# Mutating a minibinder against interleukin-4

Target, interleukin-4: MGLTSQLLPPLFFLLACAGNFVHGHKCDITLQEIIKTLNSLTEQKTLCTELTVTDIFAASKNTTEKETFCRAATVLRQFYSHHEKDTRCLGATAQQFHRHKQLIRFLKRLDRNLWGLAGLNSCPVKEANQSTLENFLERLKTIMREKYSKCSS

Starting binder: GFEELLATLDPDDRRIAIMYKRHGFTVEEMEVVIAYFNGDEESEEADREFLEYMEASEPARLARAAAQ

Predicted structure:
């Protein structure tokens, strides 16, 4: 059973899948990880997703994509730095405490991945507008899904 | 005891311990929760063990809270 004879049918599948993977290779793997993290974050209700963050999406004139990612990471970092041990967030049940710990883990992962995707040293956040963390994450998820659609097609 | 535990904790962990005292937590249970939250490692096994422990001890905690 030679490599060429056994690989022709699977090679055609691999080439079709590789066409999709090559198309997916235009999408940074970090983007896929961000979307998975955002899906997890928005599926679970926690005590603190109603707390507010700076709404960096309200006025996005003349803002580059990389600056948007950097500002999003900065806002998320400020949130989890202030609320990681916030007793309003921890709750009293094992499930509530676990969900808050998962929220913090996912926000830290999101911060790291957005920061890496942005590739900037700093990005001032000066907006005064606020939104809930929940709405912020949904807006970010929409942005990232749209980016994925463009690079994966 | 509880006062001895509080003396060892930073302000954020102290607030956590005080809140959980009102919910019927023992010092041992408080130490478990604080250690779990302060742990850096993401582990499904650690999460499962924590949830199993906390769920098994919950009836006694609720009874203690009700007696207060």
């Amino acid at each position: 059973m030679g490599l060429t004879s056994q690989l022709l049918p699977p090679l055609f599948f691999l080439l079709a899948c590789a066409g999709n993977f090559v198309h997916g290779h235009k999408c940074d793997i970090t983007l896929q990880e961000i979307i998975k993290t955002l899906n997890s974050l928005t599926e679970q209700k926690t005590l603190c997703t109603e707390l507010t963050v700076t709404d960096i999406f309200a006025a996005s004139k003349n803002t580059t994509e990389k600056e948007t990612f950097c500002r999003a990471a900065t806002v998320l970092r400020q949130f989890y730095s202030h609320h990681e041990k916030d007793t309003r967030c921890l709750g009293a049940t094992a499930q509530q405490f676990h969900r808050h710990k998962q929220l913090i883990r996912f926000l830290k992962r999101l911060d790291r991945n957005l920061w890496g995707l942005a590739g900037l040293n700093s990005c001032p956040v000066k907006e005064a507008n606020q939104s809930t963390l929940e709405n912020f994450l949904e807006r970010l998820k929409t942005i990232m899904r749209e980016k994925y659609s463009k690079c994966s097609s | 005891g509880f006062e001895e535990l509080l003396a060892t904790l930073d302000p954020d962990d102290r607030r956590i311990a005080i809140m959980y005292k009102r919910h019927g937590f023992t010092v041992e249970e408080m130490e478990v929760v604080i250690a779990y939250f302060n742990g850096d490692e993401e582990s499904e096994e650690a999460d499962r063990e924590f949830l199993e422990y906390m769920e098994a001890s919950e009836p006694a905690r609720l009874a203690r809270a009700a007696a207060q």

All structures and binding effects here were computed, and confirming them would take experiments.

## Trial 1: F37L

In binder helix 3, F37 lay against target L90, F97 and K101. The F37L variant was predicted to bind more tightly than the starting design and became the incumbent, the design on which further mutations were built. Leucine retained the L90 contact and a backbone hydrogen bond to K101, while binder Y20 and L51 gained packing against target G91 and Q95, respectively. The smaller side chain may have let neighbouring helices settle closer.

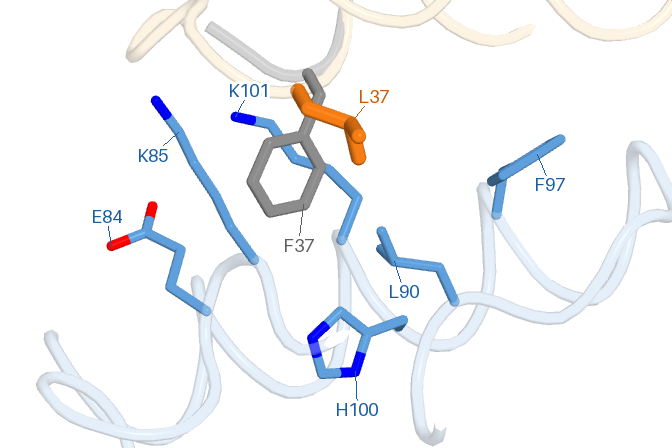
F37L near target L90, F97 and K101, with the old side chain gray, the new one orange and target residues blue. These views use one predicted model apiece and draw its polar contacts as dashes; some don't hold up in repeat predictions, and the text doesn't count them.

## Trial 2: D10S+Y20F

Binder loop residue D10 grazed target K85, while Y20 in helix 2 hydrogen-bonded to the target's G91 backbone and touched G91, A92 and F97. Once D10S+Y20F was in the sequence, predicted affinity was essentially unchanged, and the incumbent stayed. S10 made no stable contact and F20 touched only F97, suggesting that the tyrosine's hydrogen bond was dispensable here.

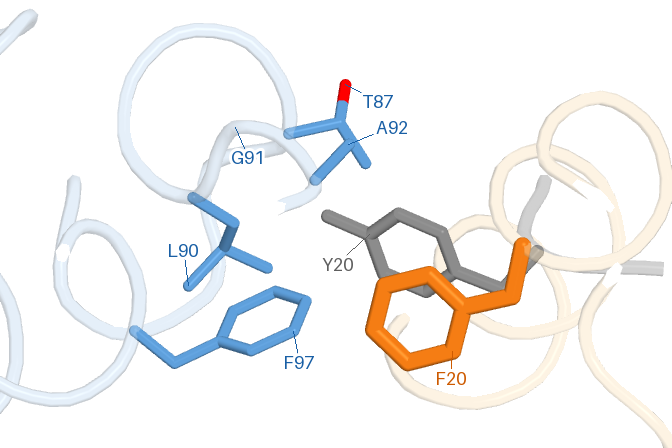
Y20F beside target G91, A92 and F97.

## Trial 3: M19Y

M19, in binder helix 2, rested on target T87. Grafting M19Y onto the incumbent left its modelled grip about the same, so the mutation was not kept. The ring also rested on T87 and apparently offered nothing beyond what methionine supplied.

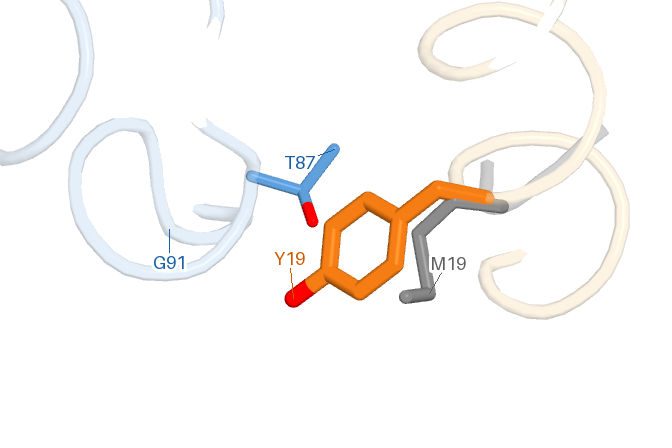
M19Y with target T87 and G91.

## Trial 4: L37D

Binder L37 met the nonpolar side chain of target L90. The L37D variant was predicted to bind far less tightly than the incumbent and was discarded. Aspartate formed a salt bridge with target K85 and touched F97 but left L90, and binder F25 and M54 lost their F97 contacts. Stripping water from a charge in this greasy patch probably cost more than the salt bridge repaid.

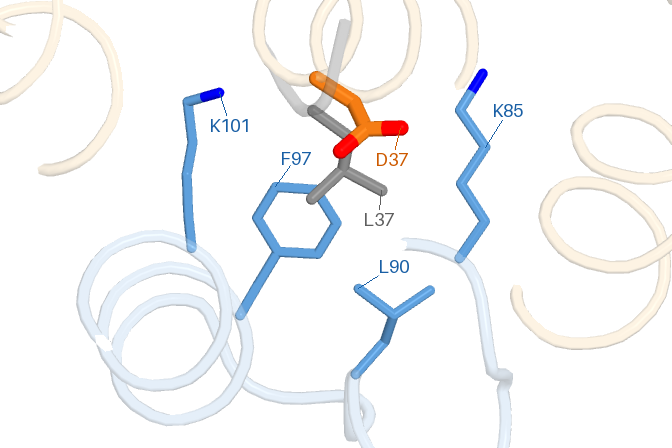
L37D among target K85, L90, F97 and K101.

## Trial 5: M54L

In binder helix 4, M54 contacted target A94 and F97. With M54L in place, computed affinity was lower, and methionine stayed. Leucine reached both residues, but the surroundings shifted: despite some new packing, binder Y36 lost its hydrogen bond to target H98, and binder F25 left F97. The branched side chain may have fitted less easily than flexible methionine.

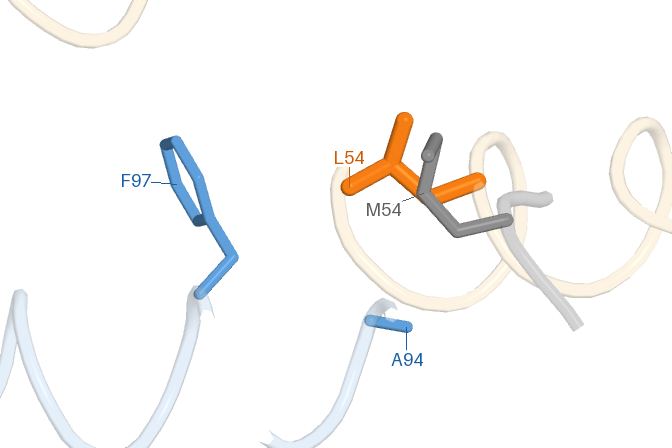
M54L next to target A94 and F97.

## Trial 6: E42N

Binder loop residue E42 leaned on target R105 and formed a salt bridge with R109. Introducing E42N loosened the incumbent's predicted grip, and it was rejected. Asparagine only brushed target K101 and R105, and binder E41 lost its backbone hydrogen bond to R105. Glutamate's charge and reach probably helped anchor the loop to this basic surface.

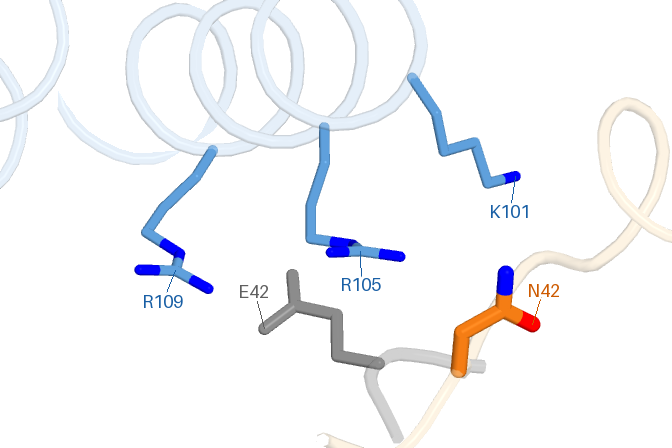
E42N with target K101, R105 and R109.

## Trial 7: R15E+D40F

R15 in binder helix 2 scarcely reached target T87, and loop residue D40 had no lasting target contact. The R15E+D40F variant was predicted to bind less tightly than the incumbent and was dropped. Neither position gained a partner, and binder L51 lost contact with target Q95. The contacts did not clearly explain the decline or implicate either mutation.

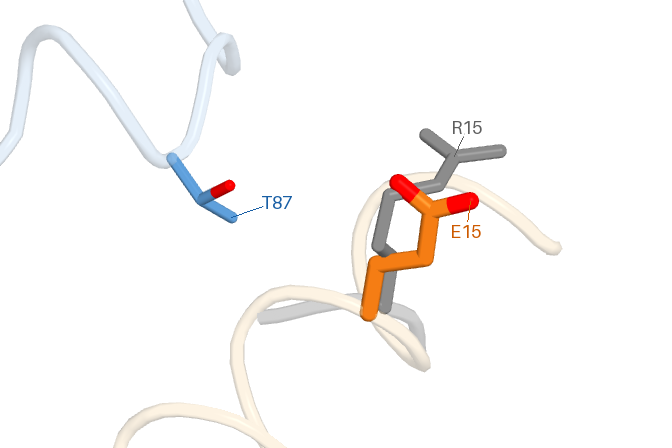
R15E near target T87.

## Trial 8: D10L

Binder D10 made only glancing contact with target K85. Once D10L was present, expected affinity was about the same, and the incumbent stood. Leucine found no stable partner, suggesting that this loop position contributed little in this design.

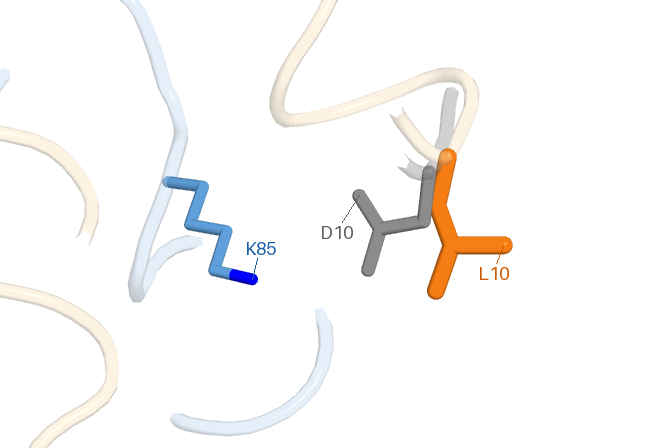
D10L near target K85.

## Trial 9: E55D+E58R

In binder helix 4, E55 lightly touched target A94 and Q95, and E58 grazed T93. Grafting on E55D+E58R weakened the modelled grip, so neither mutation was kept. D55 brushed only A94, R58 had no steady partner, and binder L51 left Q95. Adding positive charge against a basic target may have hurt, but the two mutations were not tested separately.

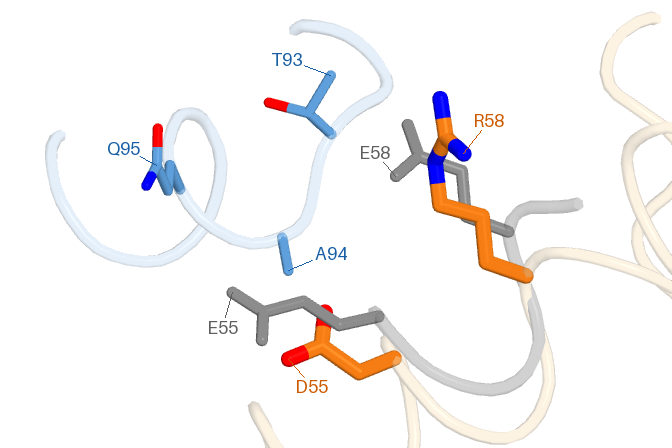
E55D+E58R with target T93, A94 and Q95.

## Trial 10: Y20L+E58D

Binder Y20 still hydrogen-bonded to target G91 and touched G91, A92 and F97, while binder E58 skimmed target T93. The Y20L+E58D variant was predicted to bind more tightly and became the incumbent.

L20 touched only F97, and D58 had no stable contact. New packing joined binder M19 to target L90, binder Y36 to target H98, and binder F50 to target A94, although binder L37 lost its backbone bond to target K101 and binder L51 left target Q95. A smaller residue at position 20 may have allowed a better overall seating, but neither mutation could be credited alone.

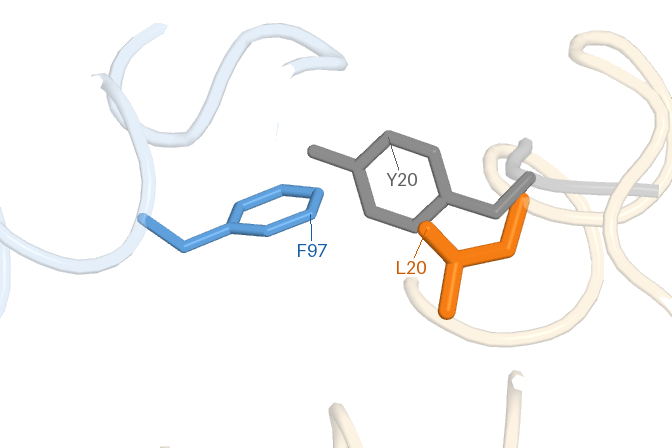
Y20L beside target F97, with the old binder laid onto the new pose.

## Trial 11: M30I

M30, in binder helix 3, had no persistent contact with the target. With M30I in the sequence, predicted affinity hardly moved, and methionine was retained. Isoleucine likewise made no lasting contact, which probably explained the indifference.

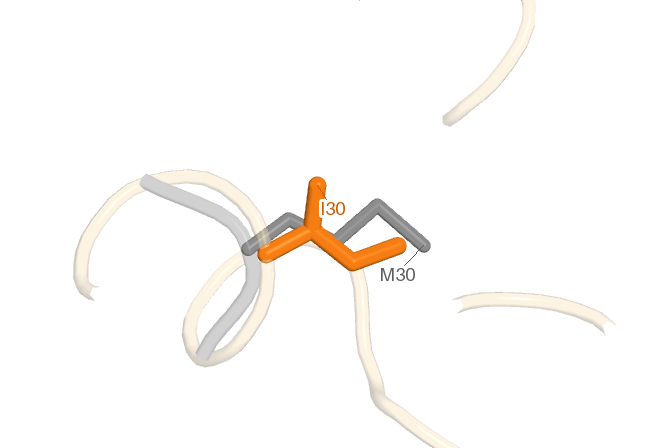
M30I, with no target residue close enough to be drawn.

## Trial 12: D13M+R15M

In binder helix 2, D13 formed a salt bridge with target K85, while R15 only skirted T87. Adding D13M+R15M loosened the incumbent's computed grip, and the pair was rejected. M13 lay against K85 but could not pair with its charge, and M15 remained marginal. The lost salt bridge was the likeliest cause, though R15 had also been replaced in the unfavorable trial 7.

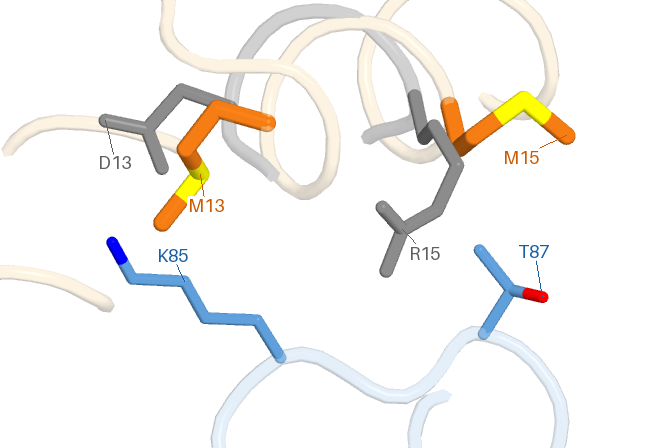
D13M+R15M with target K85 and T87.

## Trial 13: D10S+Y36R+F50Y

In this incumbent, binder D10 formed a salt bridge with target K85. Binder Y36, in helix 3, lay against target H98 and K101, and F50, in helix 4, against target A94 and F97. The D10S+Y36R+F50Y variant was predicted to bind far less tightly and was discarded.

S10 lost the salt bridge, and Y50 lost F97. R36 kept a backbone bond to K101 but gave up the ring's packing and brought a positive charge near target R105. Repulsion and poorer nonpolar packing plausibly acted together.

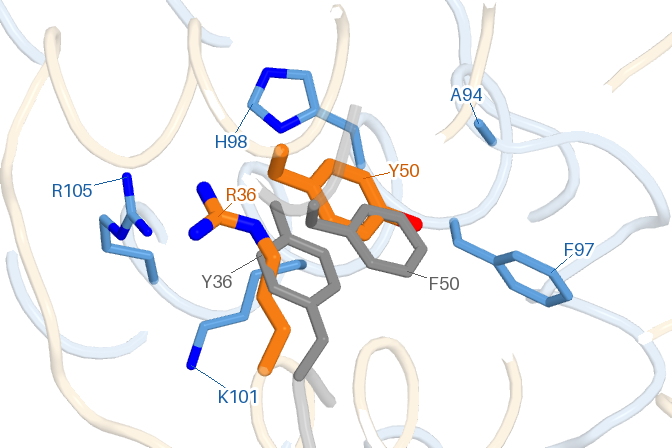
Y36R+F50Y among target A94, F97, H98, K101 and R105.

## Trial 14: S43D+D47W

Binder loop residue S43 grazed target R105, while D47 in helix 4 touched target H98 and formed a salt bridge with R105. Once S43D+D47W was introduced, predicted affinity was far lower, and the incumbent stayed. The variant could not be placed reliably on the target, so its contacts were unknown. Replacing a small, charge-paired residue with bulky tryptophan may have disrupted the fit, although S43D could have contributed.

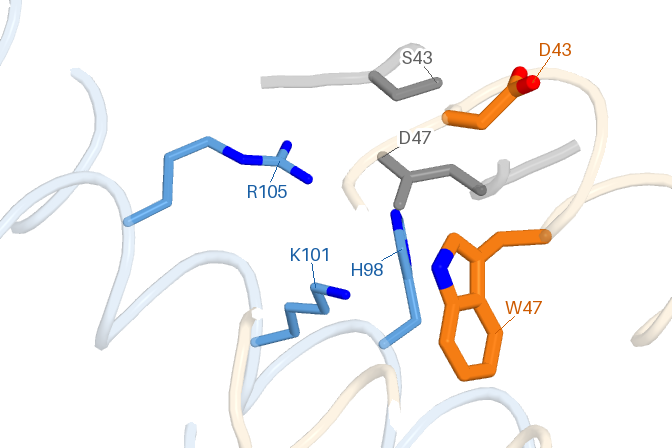
S43D+D47W near target H98, K101 and R105, with the variant laid onto the earlier design's pose.

## Trial 15: M19W+V33L+Y36V

Binder M19 touched target T87 and L90; in binder helix 3, V33 met target F97 and Y36 met H98 and K101. Grafting on M19W+V33L+Y36V greatly loosened the predicted grip, and the set was dropped.

W19 added target G91 and L33 kept F97, but V36 lost H98. Despite gains elsewhere, binder L20 and F25 also left F97. Crowding by the larger residues or loss of the ring at position 36, as in trial 13, could have been responsible.

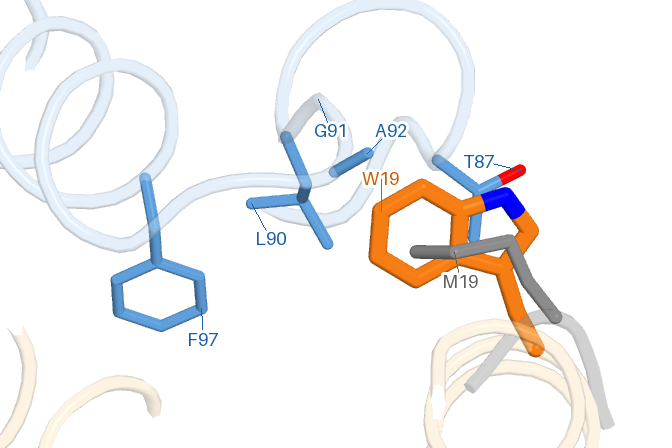
M19W with target T87, L90, G91 and F97.

## Trial 16: E41W

Binder loop residue E41 touched target R105, made a backbone hydrogen bond to it and paired with K108, but sat near the target's like-charged E84. The E41W variant was predicted to bind about as tightly as the incumbent and was not adopted. Tryptophan kept the backbone bond and spread across target R105, K108 and R109. Added packing and relief of repulsion may have offset the lost salt bridge.

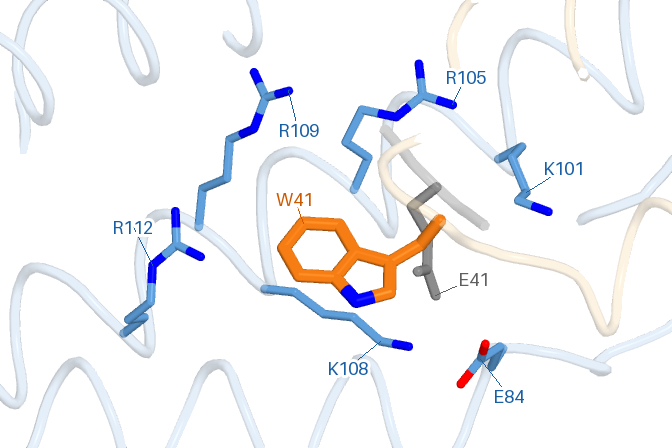
E41W among target E84, R105, K108 and R109.

## Trial 17: D10S+M19Y+E41T

Binder D10 paired with target K85, M19 rested on target T87 and L90, and E41 lay among target E84, R105 and K108. Once D10S+M19Y+E41T was in the sequence, predicted affinity was higher, and this variant became the incumbent.

S10 had no stable contact. Y19 kept methionine's partners, added target G91 and hydrogen-bonded to its backbone. T41 touched target K101 and retained the backbone bond to R105, with no charge to repel E84. Binder L37 also regained its backbone bond to K101.

M19Y alone had been neutral in trial 3, when binder Y20 already bonded to G91. Y20L may have freed that site for Y19, although no variant isolated this effect from the other mutations.

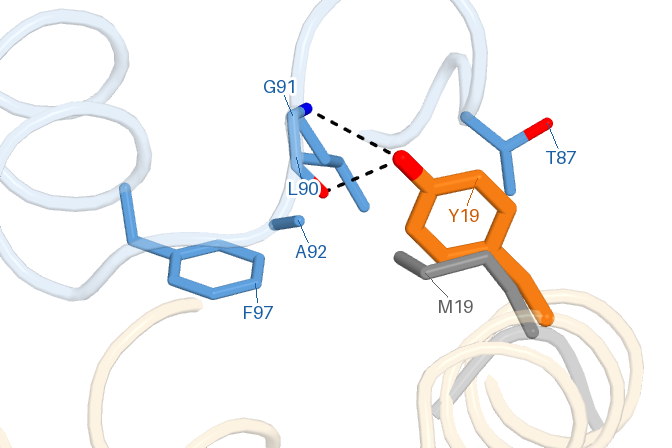
M19Y beside target T87, L90 and G91.

## The final design

The best design carried D10S+M19Y+Y20L+F37L+E41T+E58D, accumulated in trials 1, 10 and 17. It was predicted to bind far more tightly than the starting binder, with a confidently modelled interface.

Final binder: GFEELLATLSPDDRRIAIYLKRHGFTVEEMEVVIAYLNGDTESEEADREFLEYMEASDPARLARAAAQ

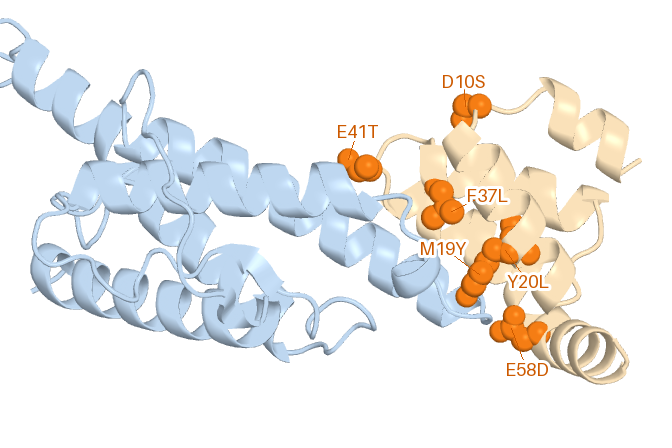
The final complex, with the target pale blue, the binder pale orange and side chains that differ from the start as orange spheres.

## What interleukin-4 wanted from a binder

The predictions favored nonpolar coverage of target L90, A94 and F97, supplied by binder I16, L20, F25, V33, L37, F50 and L51. Leucine suited position 37 better than phenylalanine, whereas methionine suited 54 better than leucine. The favored design placed tyrosine at binder position 19, reaching the target's G91 backbone, and at 36, against target H98 and K101.

Around this core, the predictions favored acidic side chains facing basic ones: binder D13, E42 and D47 paired with target K85, R109 and R105, respectively. Binder positions 10, 30 and 41 tolerated the single substitutions tried. The models argued against aspartate at 37 and against giving up the salt bridge at 42. Less certainly, because the mutations came in groups, they also disfavored removing the acid at 13, losing the ring at 36 or placing a bulky residue at 47.